An aspartate, followed in its loop by an isoleucine and a proline, sets acidic and greasy surfaces side by side on the target, a NUDIX domain-containing protein from a Solirubrobacterales bacterium. The binder is a 68-residue minibinder that presents two helices to this site. All structures here are computational predictions, and all effects are calculated from their interfaces rather than measured.

Target sequence: MSDASRPSGWLPQAEFEAIFRRVPRLCVEVVIATPDRGVLLARRDIPPNIGAWHIPGGTVLFAEPVVEAVKRVARGELGLEVGVGELLGYIEYPSHYNNGLDSPVGLAFATEVAGDPRLPEGCAWFRRLPDGLYEEQREFLTRRLGFPS

Starting binder sequence: DDEEYEALKEKLEELIESARILIREIAEVDKNDDDEEKRKKLIKSLKFVLRRIKRTIRKIEEYEKENQ

Predicted complex (target, then binder):
């Protein structure tokens, strides 16, 4: 039973859904971008839009410092240890809340990785943004980092 | 640690659910839409999710071996 384990700010799925169906959800977005490789994206493996590319992200846990959330998400989604840089801005998701889904607000952080890391399957560098990326993320990357539309 | 192990098991459950969703969507396309391009995209996504399931199982097995 997951409640018998040792969650540190962790919520069982049903409780998570019950809460975030009713309140905005604070998230972080892990932006790893370099001039020579572009931006690092991951495929979604949960709904909605399973299989689509996205900026790796995740919910900030209760009492978790935002910088620690960025590191945790990078480790969990990309298998990478990152240095956390500046806050680039925030991303809101009308595509979610206008369709009766959740209401995430993502704090997008510039992050850095050492060297040339090995990436897990479903992660890739993009010099040109792929089809199927959330329009909110496409607009953010275009406006803030100069990616072609 | 035990939090990482529990997170892997929860991730596996999420991936299995994602696979079930995709299988249902493929069946709906085959039944109602006959949209070959949509079917191909769903199958590609299903293959990706199935590979993630396989790798997640491998990580769980490695964790269990290391922590016996």
């Amino acid at each position: 039973m997951s409640d018998a384990s040792r969650p540190s700010g962790w919520l069982p799925q049903a409780e998570f859904e019950a809460i975030f169906r009713r309140v905005p959800r604070l998230c972080v977005e892990v932006v790893i971008a370099t001039p020579d490789r572009g931006v690092l994206l991951a495929r979604r493996d949960i709904p909605p839009n399973i299989g689509a590319w996205h900026i790796p992200g995740g919910t900030v846990l209760f009492a978790e410092p935002v910088v620690e959330a960025v590191k945790r998400v990078a480790r969990g989604e990309l298998g990478l240890e990152v240095g956390v840089g500046e806050l680039l801005g925030y991303i809101e998701y009308p595509s979610h809340y206008n369709n009766g889904l959740d209401s995430p607000v993502g704090l997008a952080f510039a992050t850095e990785v050492a060297g040339d890391p090995r990436l897990p399957e479903g992660c890739a560098w993009f010099r040109r943004l792929p089809d199927g990326l959330y329009e909110e993320q496409r607009e953010f990357l275009t406006r803030r980092l100069g990616f072609p539309s | 640690d035990d939090e990482e192990y529990e997170a892997l098991k929860e991730k596996l459950e999420e991936l299995i659910e994602s696979a079930r969703i995709l299988i249902r969507e493929i069946a709906e396309v085959d039944k109602n839409d006959d949209d070959e391009e949509k079917r191909k995209k769903l199958i590609k996504s299903l293959k990706f999710v199935l590979r993630r399931i396989k790798r997640t199982i491998r990580k769980i097995e490695e964790y269990e071996k290391e922590n016996q």

In the starting model, binder helix 1 runs along target Asp45, Ile46, Pro47 and Ile50, while helix 2 reaches target Arg43, Asp45, Ile50, Glu121 and Gly122. Every mutation is in the binder. Each mutant is built on, and compared with, the working design, meaning the best so far, which is initially the starting binder.

## Mutant 1: position 14

With p.Glu14Arg, binding to the target holds steady, per model. Binder Glu14, in helix 1, rests against target Ile46, and arginine does the same, suggesting that the contact uses the side chain's carbon stem more than its charge. Elsewhere, binder Phe48 gains contact with target Glu121, and binder Ser45 loses its hydrogen bond to the target Ile50 backbone. The mutation is not kept.

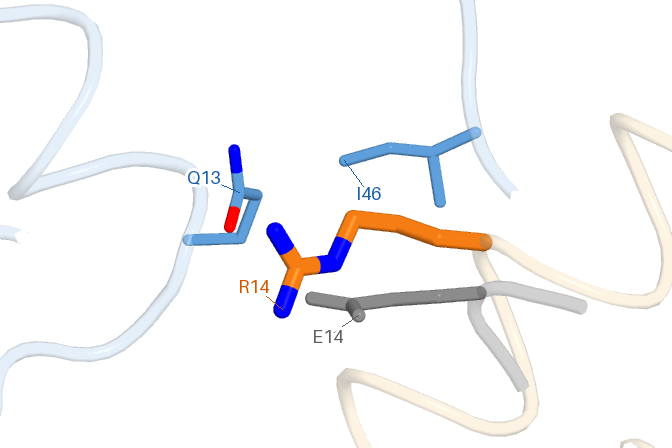
The p.Glu14Arg mutation near target Gln13 and Ile46, with the old side chain gray, the new one orange and target residues blue. Here and below, any dashes link polar atoms that lie close in one sampled model; the text goes by what most predictions agree on, which may be fewer bonds.

## Mutant 2: positions 18 and 25

Combining p.Ser18Ala and p.Glu25Leu weakens predicted binding. In helix 1, binder Ser18 hydrogen-bonds to the backbone of target Asp45 and touches target Ile50, whereas binder Glu25 has no consistent partner. Alanine lacks the hydroxyl for that bond, but the mutant cannot be placed reliably on the target, and the pair does not show which change matters. Both are discarded.

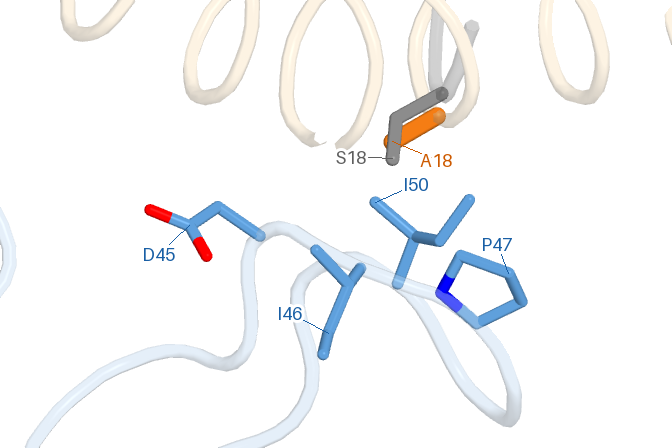
The p.Ser18Ala mutation, overlaid on the earlier pose, with target Asp45, Ile46, Pro47 and Ile50.

## Mutant 3: positions 22 and 48

The computed binding call for p.Leu22Met with p.Phe48Thr is a loss. Binder Leu22, in helix 1, contacts target Ile50, and binder Phe48, in helix 2, lies across target Arg43, Asp45 and Gly122. Threonine is probably too small to cover that surface, and methionine is more flexible than leucine. The mutant's placement is uncertain, so either could contribute. Neither is kept.

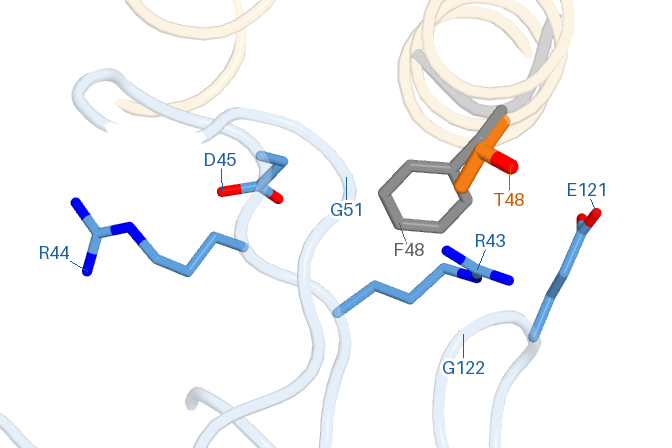
The p.Phe48Thr mutation, superimposed on the earlier pose, with target Arg43, Asp45, Glu121 and Gly122.

## Mutant 4: positions 22 and 55

As a result of p.Leu22Phe and p.Arg55Val, predicted affinity toward the target is lost. Phenylalanine brings a bulky ring to where binder Leu22 meets target Ile50. Valine cannot reproduce the salt bridge from binder Arg55, in helix 2, to target Glu121. Crowding and lost charge pairing are both plausible, but no dependable model of the complex emerges. The working design stands.

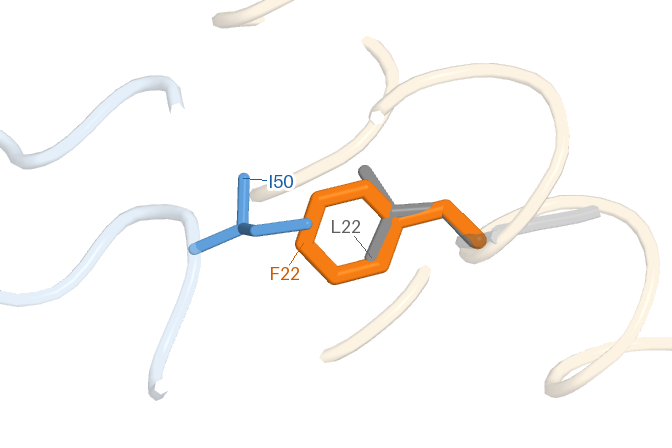
The p.Leu22Phe mutation, laid over the earlier pose, beside target Ile50.

## Mutant 5: positions 21 and 25

Taken together, p.Ile21Glu and p.Glu25Leu appear to disfavor binding in the model. Binder Ile21, in helix 1, covers target Pro47 and Ile50, a nonpolar patch that offers a carboxylate no compensation for shedding water. That is a likely cost, although the binding mode is unresolved and the leucine at binder position 25 is never tested alone. The pair is dropped.

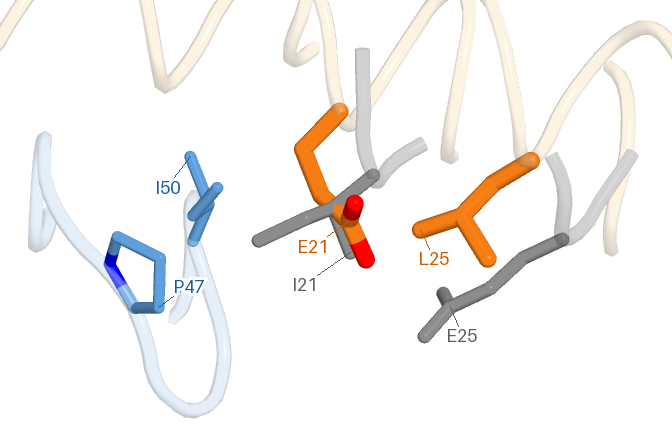
The p.Ile21Glu and p.Glu25Leu mutations with target Pro47 and Ile50.

## Mutant 6: position 18

With p.Ser18Asn, binding to the target drops, per model. Binder Ser18 sits close against the target loop, bonded to the Asp45 backbone. Asparagine can also donate hydrogen bonds, but its larger amide may not fit the same space. The prediction gives no reliable arrangement in which to check this, and serine stays.

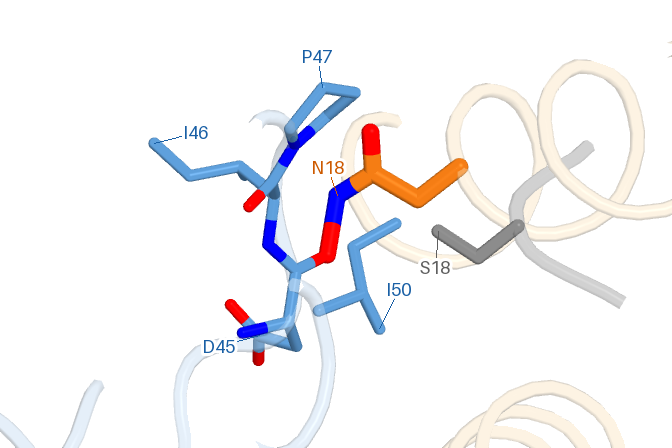
The p.Ser18Asn mutation beside target Asp45, Ile46, Pro47 and Ile50.

## Mutant 7: positions 3 and 51

Introducing p.Glu3Lys and p.Arg51Leu weakens computed binding. Binder Glu3, early in helix 1, only grazes target Arg6, Pro7 and Ser8, while binder Arg51, in helix 2, lies against target Glu121 and forms a salt bridge with it. Removing that bridge is the more obvious cost, though lysine near target Arg6 could also be unfavorable. The mutant has no well-defined position on the target and is set aside.

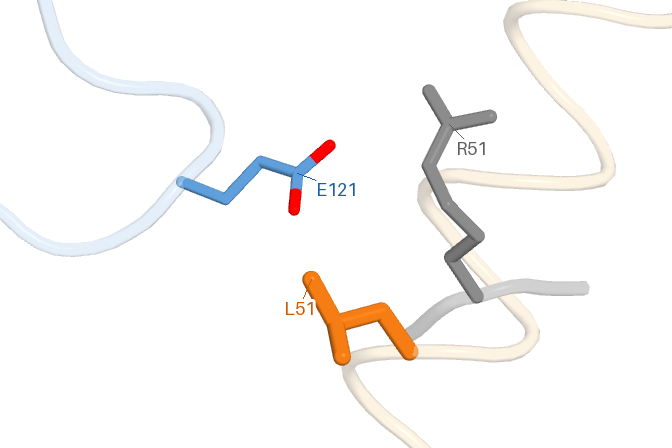
The p.Arg51Leu mutation next to target Glu121.

## Mutant 8: position 3

The predicted binding call for p.Glu3Asp is no change. The shorter acid gives up the glancing contact of binder Glu3 with target Arg6, Pro7 and Ser8, which apparently contributes little. Glutamate is retained.

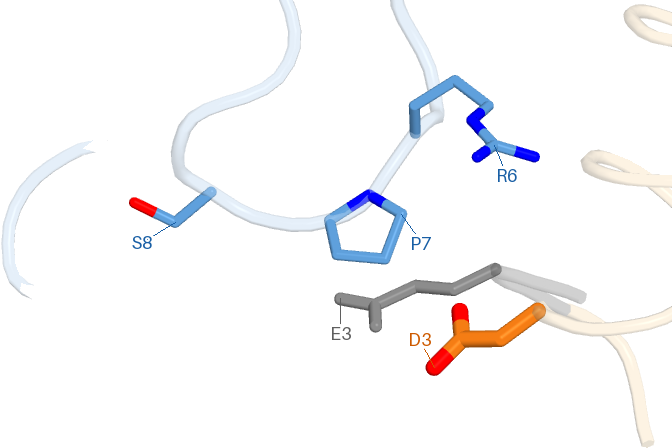
The p.Glu3Asp mutation near target Arg6, Pro7 and Ser8.

## Mutant 9: position 20

As a result of p.Arg20Lys, modelled affinity is neither gained nor lost. Neither side chain at this helix 1 position engages the target consistently, and the exchange preserves the positive charge. The working design is unchanged.

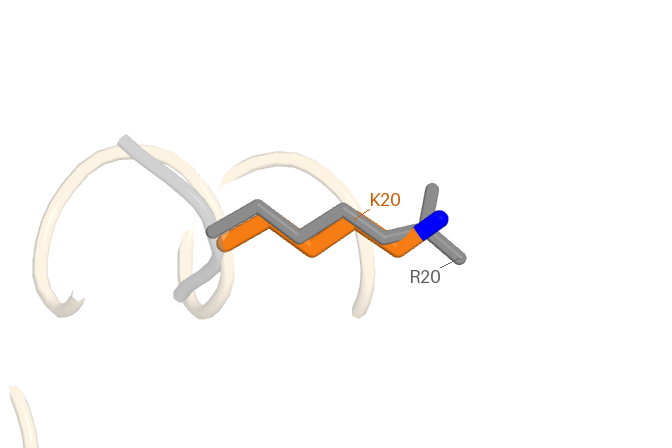
The p.Arg20Lys mutation, with no target residue near enough to be drawn.

## Mutant 10: positions 14 and 45

Taken as a pair, p.Glu14His and p.Ser45Lys appear to disfavor predicted binding. Histidine replaces the flexible stem that binder Glu14 lays on target Ile46. Lysine replaces binder Ser45, the helix 2 residue bonded to the target Ile50 backbone, and may add positive charge near target Arg43, already close to binder Lys44. With the docking uncertain, these explanations remain tentative. Neither mutation is kept.

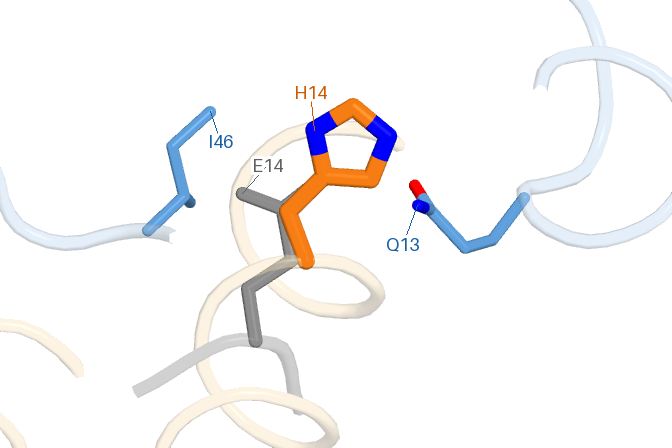
The p.Glu14His mutation near target Gln13 and Ile46.

## Mutant 11: position 3

With p.Glu3Ala, binding to the target holds steady, per model. Alanine, like aspartate, makes no lasting target contact here. Since the charge can be removed as well, binder Glu3 seems dispensable in this background. The mutation is not adopted.

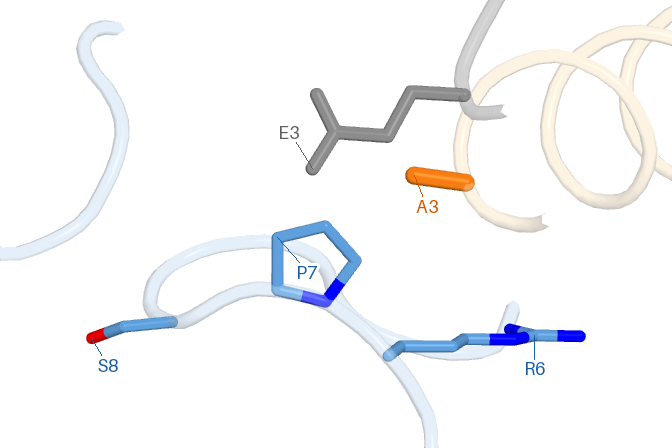
The p.Glu3Ala mutation near target Arg6, Pro7 and Ser8.

## Mutant 12: position 18

The single mutation p.Ser18Ala weakens predicted binding. It removes the hydroxyl that links binder Ser18 to the target Asp45 backbone, and the complex can no longer be modelled with confidence. The present interface may depend on that bond to settle in place. This change alone could account for the result of mutant 2, and it is not carried forward here.

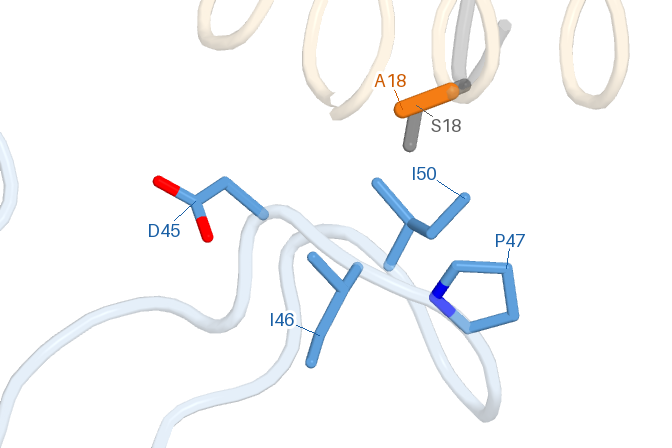
The p.Ser18Ala mutation beside target Asp45, Ile46, Pro47 and Ile50.

## Mutant 13: positions 10 and 45

The computed binding call for p.Glu10Gln with p.Ser45Leu is a gain. In helix 1, binder Glu10 only brushes target Trp10 and Gln13, whereas the neutral glutamine packs against the tryptophan and hydrogen-bonds to target Gln13. In helix 2, binder Leu45 trades the serine's backbone hydrogen bond for contact with target Gly51, whose lack of a side chain may leave room for it.

Binder Phe48 also reaches target Glu121, and binder Lys44 no longer sits near the like charge of target Arg43. The credit cannot be divided, and both mutations enter the working design.

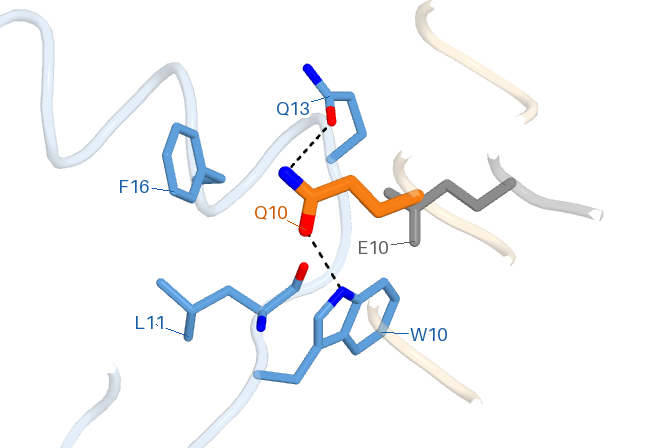
The p.Glu10Gln mutation with target Trp10, Leu11, Gln13 and Phe16.

## Mutant 14: positions 15 and 52

As a result of p.Leu15Phe and p.Arg52Gln, predicted affinity falls sharply. Both positions face target Asp45: binder Leu15 touches it from helix 1, and binder Arg52 forms a salt bridge from helix 2. The pair puts a large nonpolar ring beside the carboxylate while removing a neutralizing charge. Either could be costly, and the mutant finds no convincing placement. It is discarded.

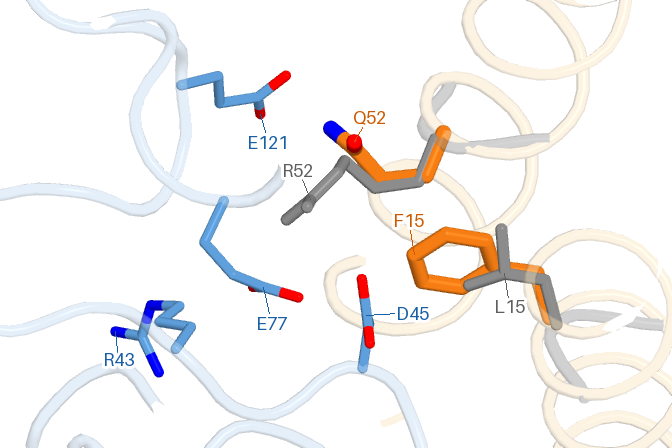
The p.Arg52Gln and p.Leu15Phe mutations, overlaid on the earlier pose, with target Arg43, Asp45, Glu77 and Glu121.

## Mutant 15: positions 13 and 52

Taken together, p.Glu13Met and p.Arg52Lys appear to be binding-neutral in the model. Binder Glu13, in helix 1, scarcely reaches target Gln13, and methionine finds no regular partner. Binder Lys52 preserves the salt bridge to target Asp45 and also packs against it, suggesting that either long, positive side chain can serve here. The working design stays as it is.

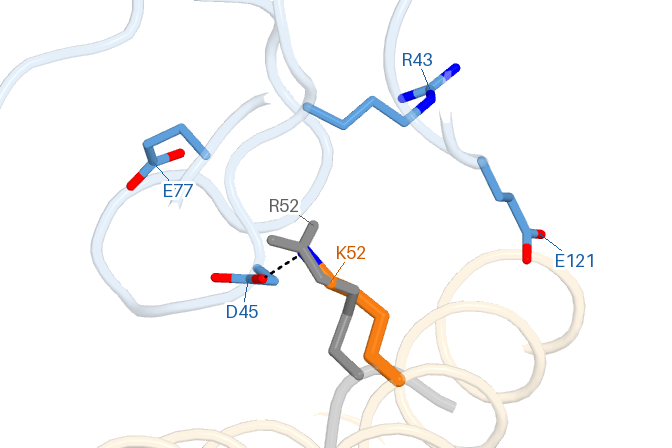
The p.Arg52Lys mutation with target Arg43, Asp45, Glu77 and Glu121.

## Mutant 16: position 11

With p.Lys11Asn, binding to the target drops, per model. Binder Lys11, in helix 1, forms a salt bridge with target Asp45, whereas the short, uncharged asparagine keeps no stable contact. Binder Gln10 also loses its packing on target Trp10. This single change suggests that reach and positive charge matter here, and lysine is retained.

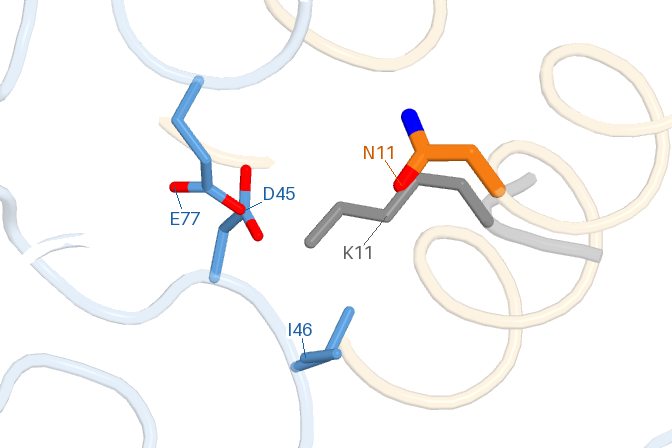
The p.Lys11Asn mutation near target Asp45, Ile46 and Glu77.

## Mutant 17: position 15

The mutation p.Leu15Gln greatly improves predicted binding. Binder Leu15 touches target Asp45 but has nothing polar to offer it. Glutamine keeps the packing and adds a hydrogen bond, probably compensating the aspartate for the water it loses at the interface. New packing also appears between binder Lys11 and target Ile46, binder Arg52 and target Asp45, and binder Arg55 and target Pro120. The mutation joins the working design.

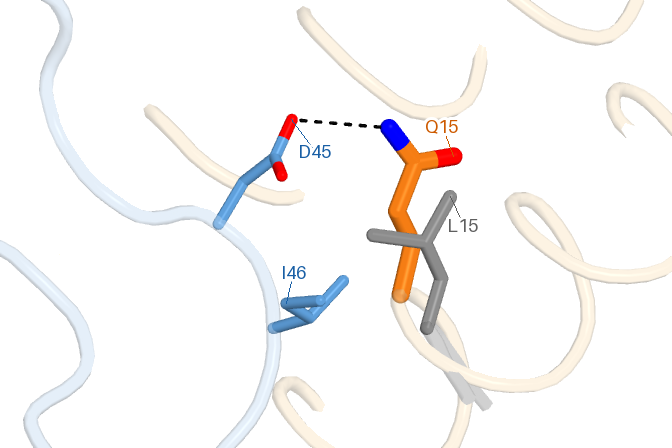
The p.Leu15Gln mutation beside target Asp45 and Ile46.

## Mutant 18: positions 6 and 18

The modelled binding call for p.Glu6Leu with p.Ser18Ala is a gain. Binder Leu6, in helix 1, rests on target Trp10 as the glutamate does, but offers the ring a wholly nonpolar partner. Binder Ala18 gives up the bond to the target Asp45 backbone and nestles against target Ile46, Pro47 and Ile50. Binder Ala7 shifts from target Trp10 to Arg72, binder Leu22 regains contact with target Ile50, and binder Arg52 hydrogen-bonds to the target Glu77 backbone.

The same alanine is unfavorable in mutant 12. Binder Gln15 may now anchor the target loop well enough to make the serine hydroxyl unnecessary, or the leucine at binder position 6 may outweigh its loss. No mutant separates these possibilities. Both mutations are carried forward.

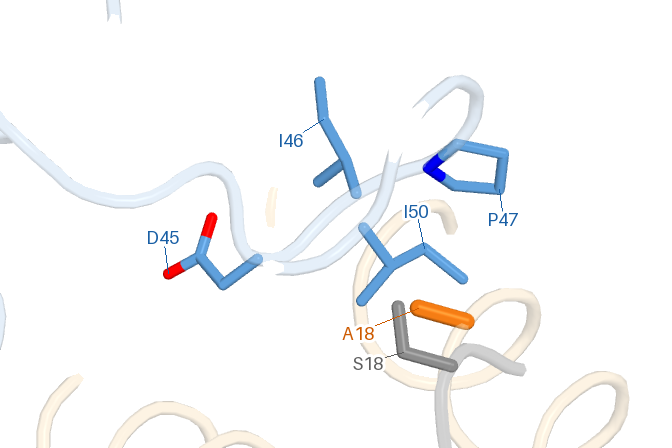
The p.Ser18Ala mutation with target Asp45, Ile46, Pro47 and Ile50.

## Mutant 19: positions 48 and 55

As a result of p.Phe48Met and p.Arg55Glu, much of the predicted affinity is lost. Binder Met48 still touches target Arg43 and Glu121 but, unlike the ring, misses target Asp45 and Gly122. Binder Arg55, which by now hydrogen-bonds to the target Gly76 backbone and rests on target Pro120, becomes a glutamate with no lasting contact. Binder Val49 picks up target Asp45, while binder Arg51 stops packing on target Glu121. Reduced coverage and an acid facing an acidic region may both contribute. Neither mutation is kept.

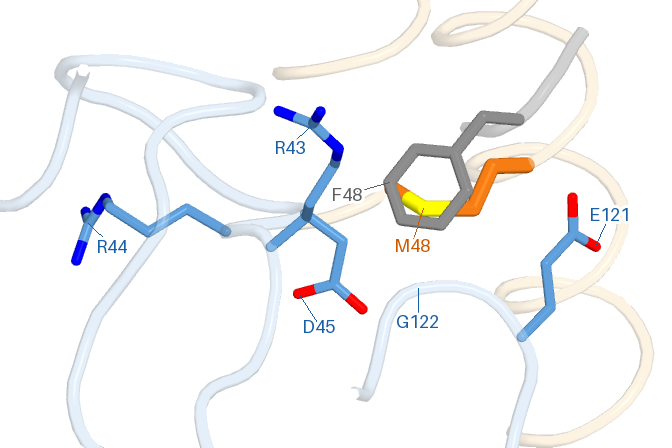
The p.Phe48Met mutation with target Arg43, Asp45, Glu121 and Gly122.

## Final design

The best design overall is mutant 18, which carries p.Glu6Leu, p.Glu10Gln, p.Leu15Gln, p.Ser18Ala and p.Ser45Leu. Its interface is modelled with confidence, and it is predicted to bind far better than the starting binder.

Final binder sequence: DDEEYLALKQKLEEQIEAARILIREIAEVDKNDDDEEKRKKLIKLLKFVLRRIKRTIRKIEEYEKENQ

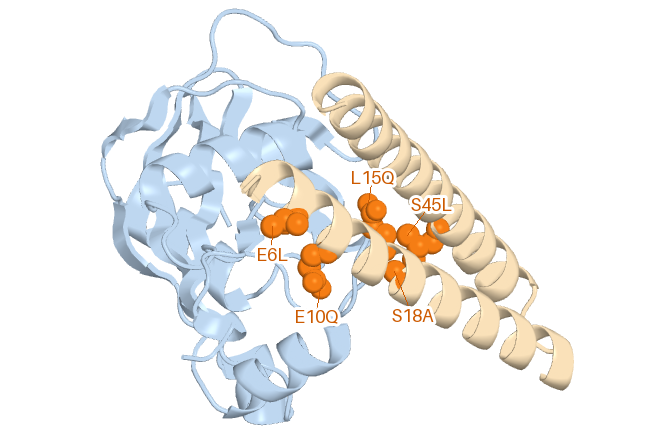
The whole final complex, with the target pale blue, the binder pale orange and side chains that differ from the start shown as orange spheres.

## What the predictions favor

The predictions favor surrounding target Asp45 with polar partners: glutamine at binder position 15, lysine at 11, and arginine or lysine at 52. Positions 15 and 11 have the clearest support, each coming from a single mutation.

The neighboring target Ile46, Pro47, Ile50 and Gly51 are met by aliphatic side chains, namely binder Ala18, Ile21, Leu22 and Leu45. Position 18 appears to need a small residue, with the choice of serine or alanine depending on the rest of the binder. Binder Leu6 and Gln10 suit target Trp10 and Gln13, respectively. On helix 2, the models favor keeping the broad ring of binder Phe48 over target Arg43, Asp45, Glu121 and Gly122, with binder Arg51 paired to target Glu121 and binder Arg55 reaching target Gly76 and Pro120. These preferences rest mostly on paired mutations and are less certain.

The predictions argue against a nonpolar residue at binder position 15, a short neutral one at 11 and a larger one at 18. More tentatively, they disfavor an acid at 21, a smaller side chain at 48 and loss of positive charge at 51, 52 or 55. Shortening the side chain at 3, swapping bases at 20 or placing arginine at 14 offers no computed benefit.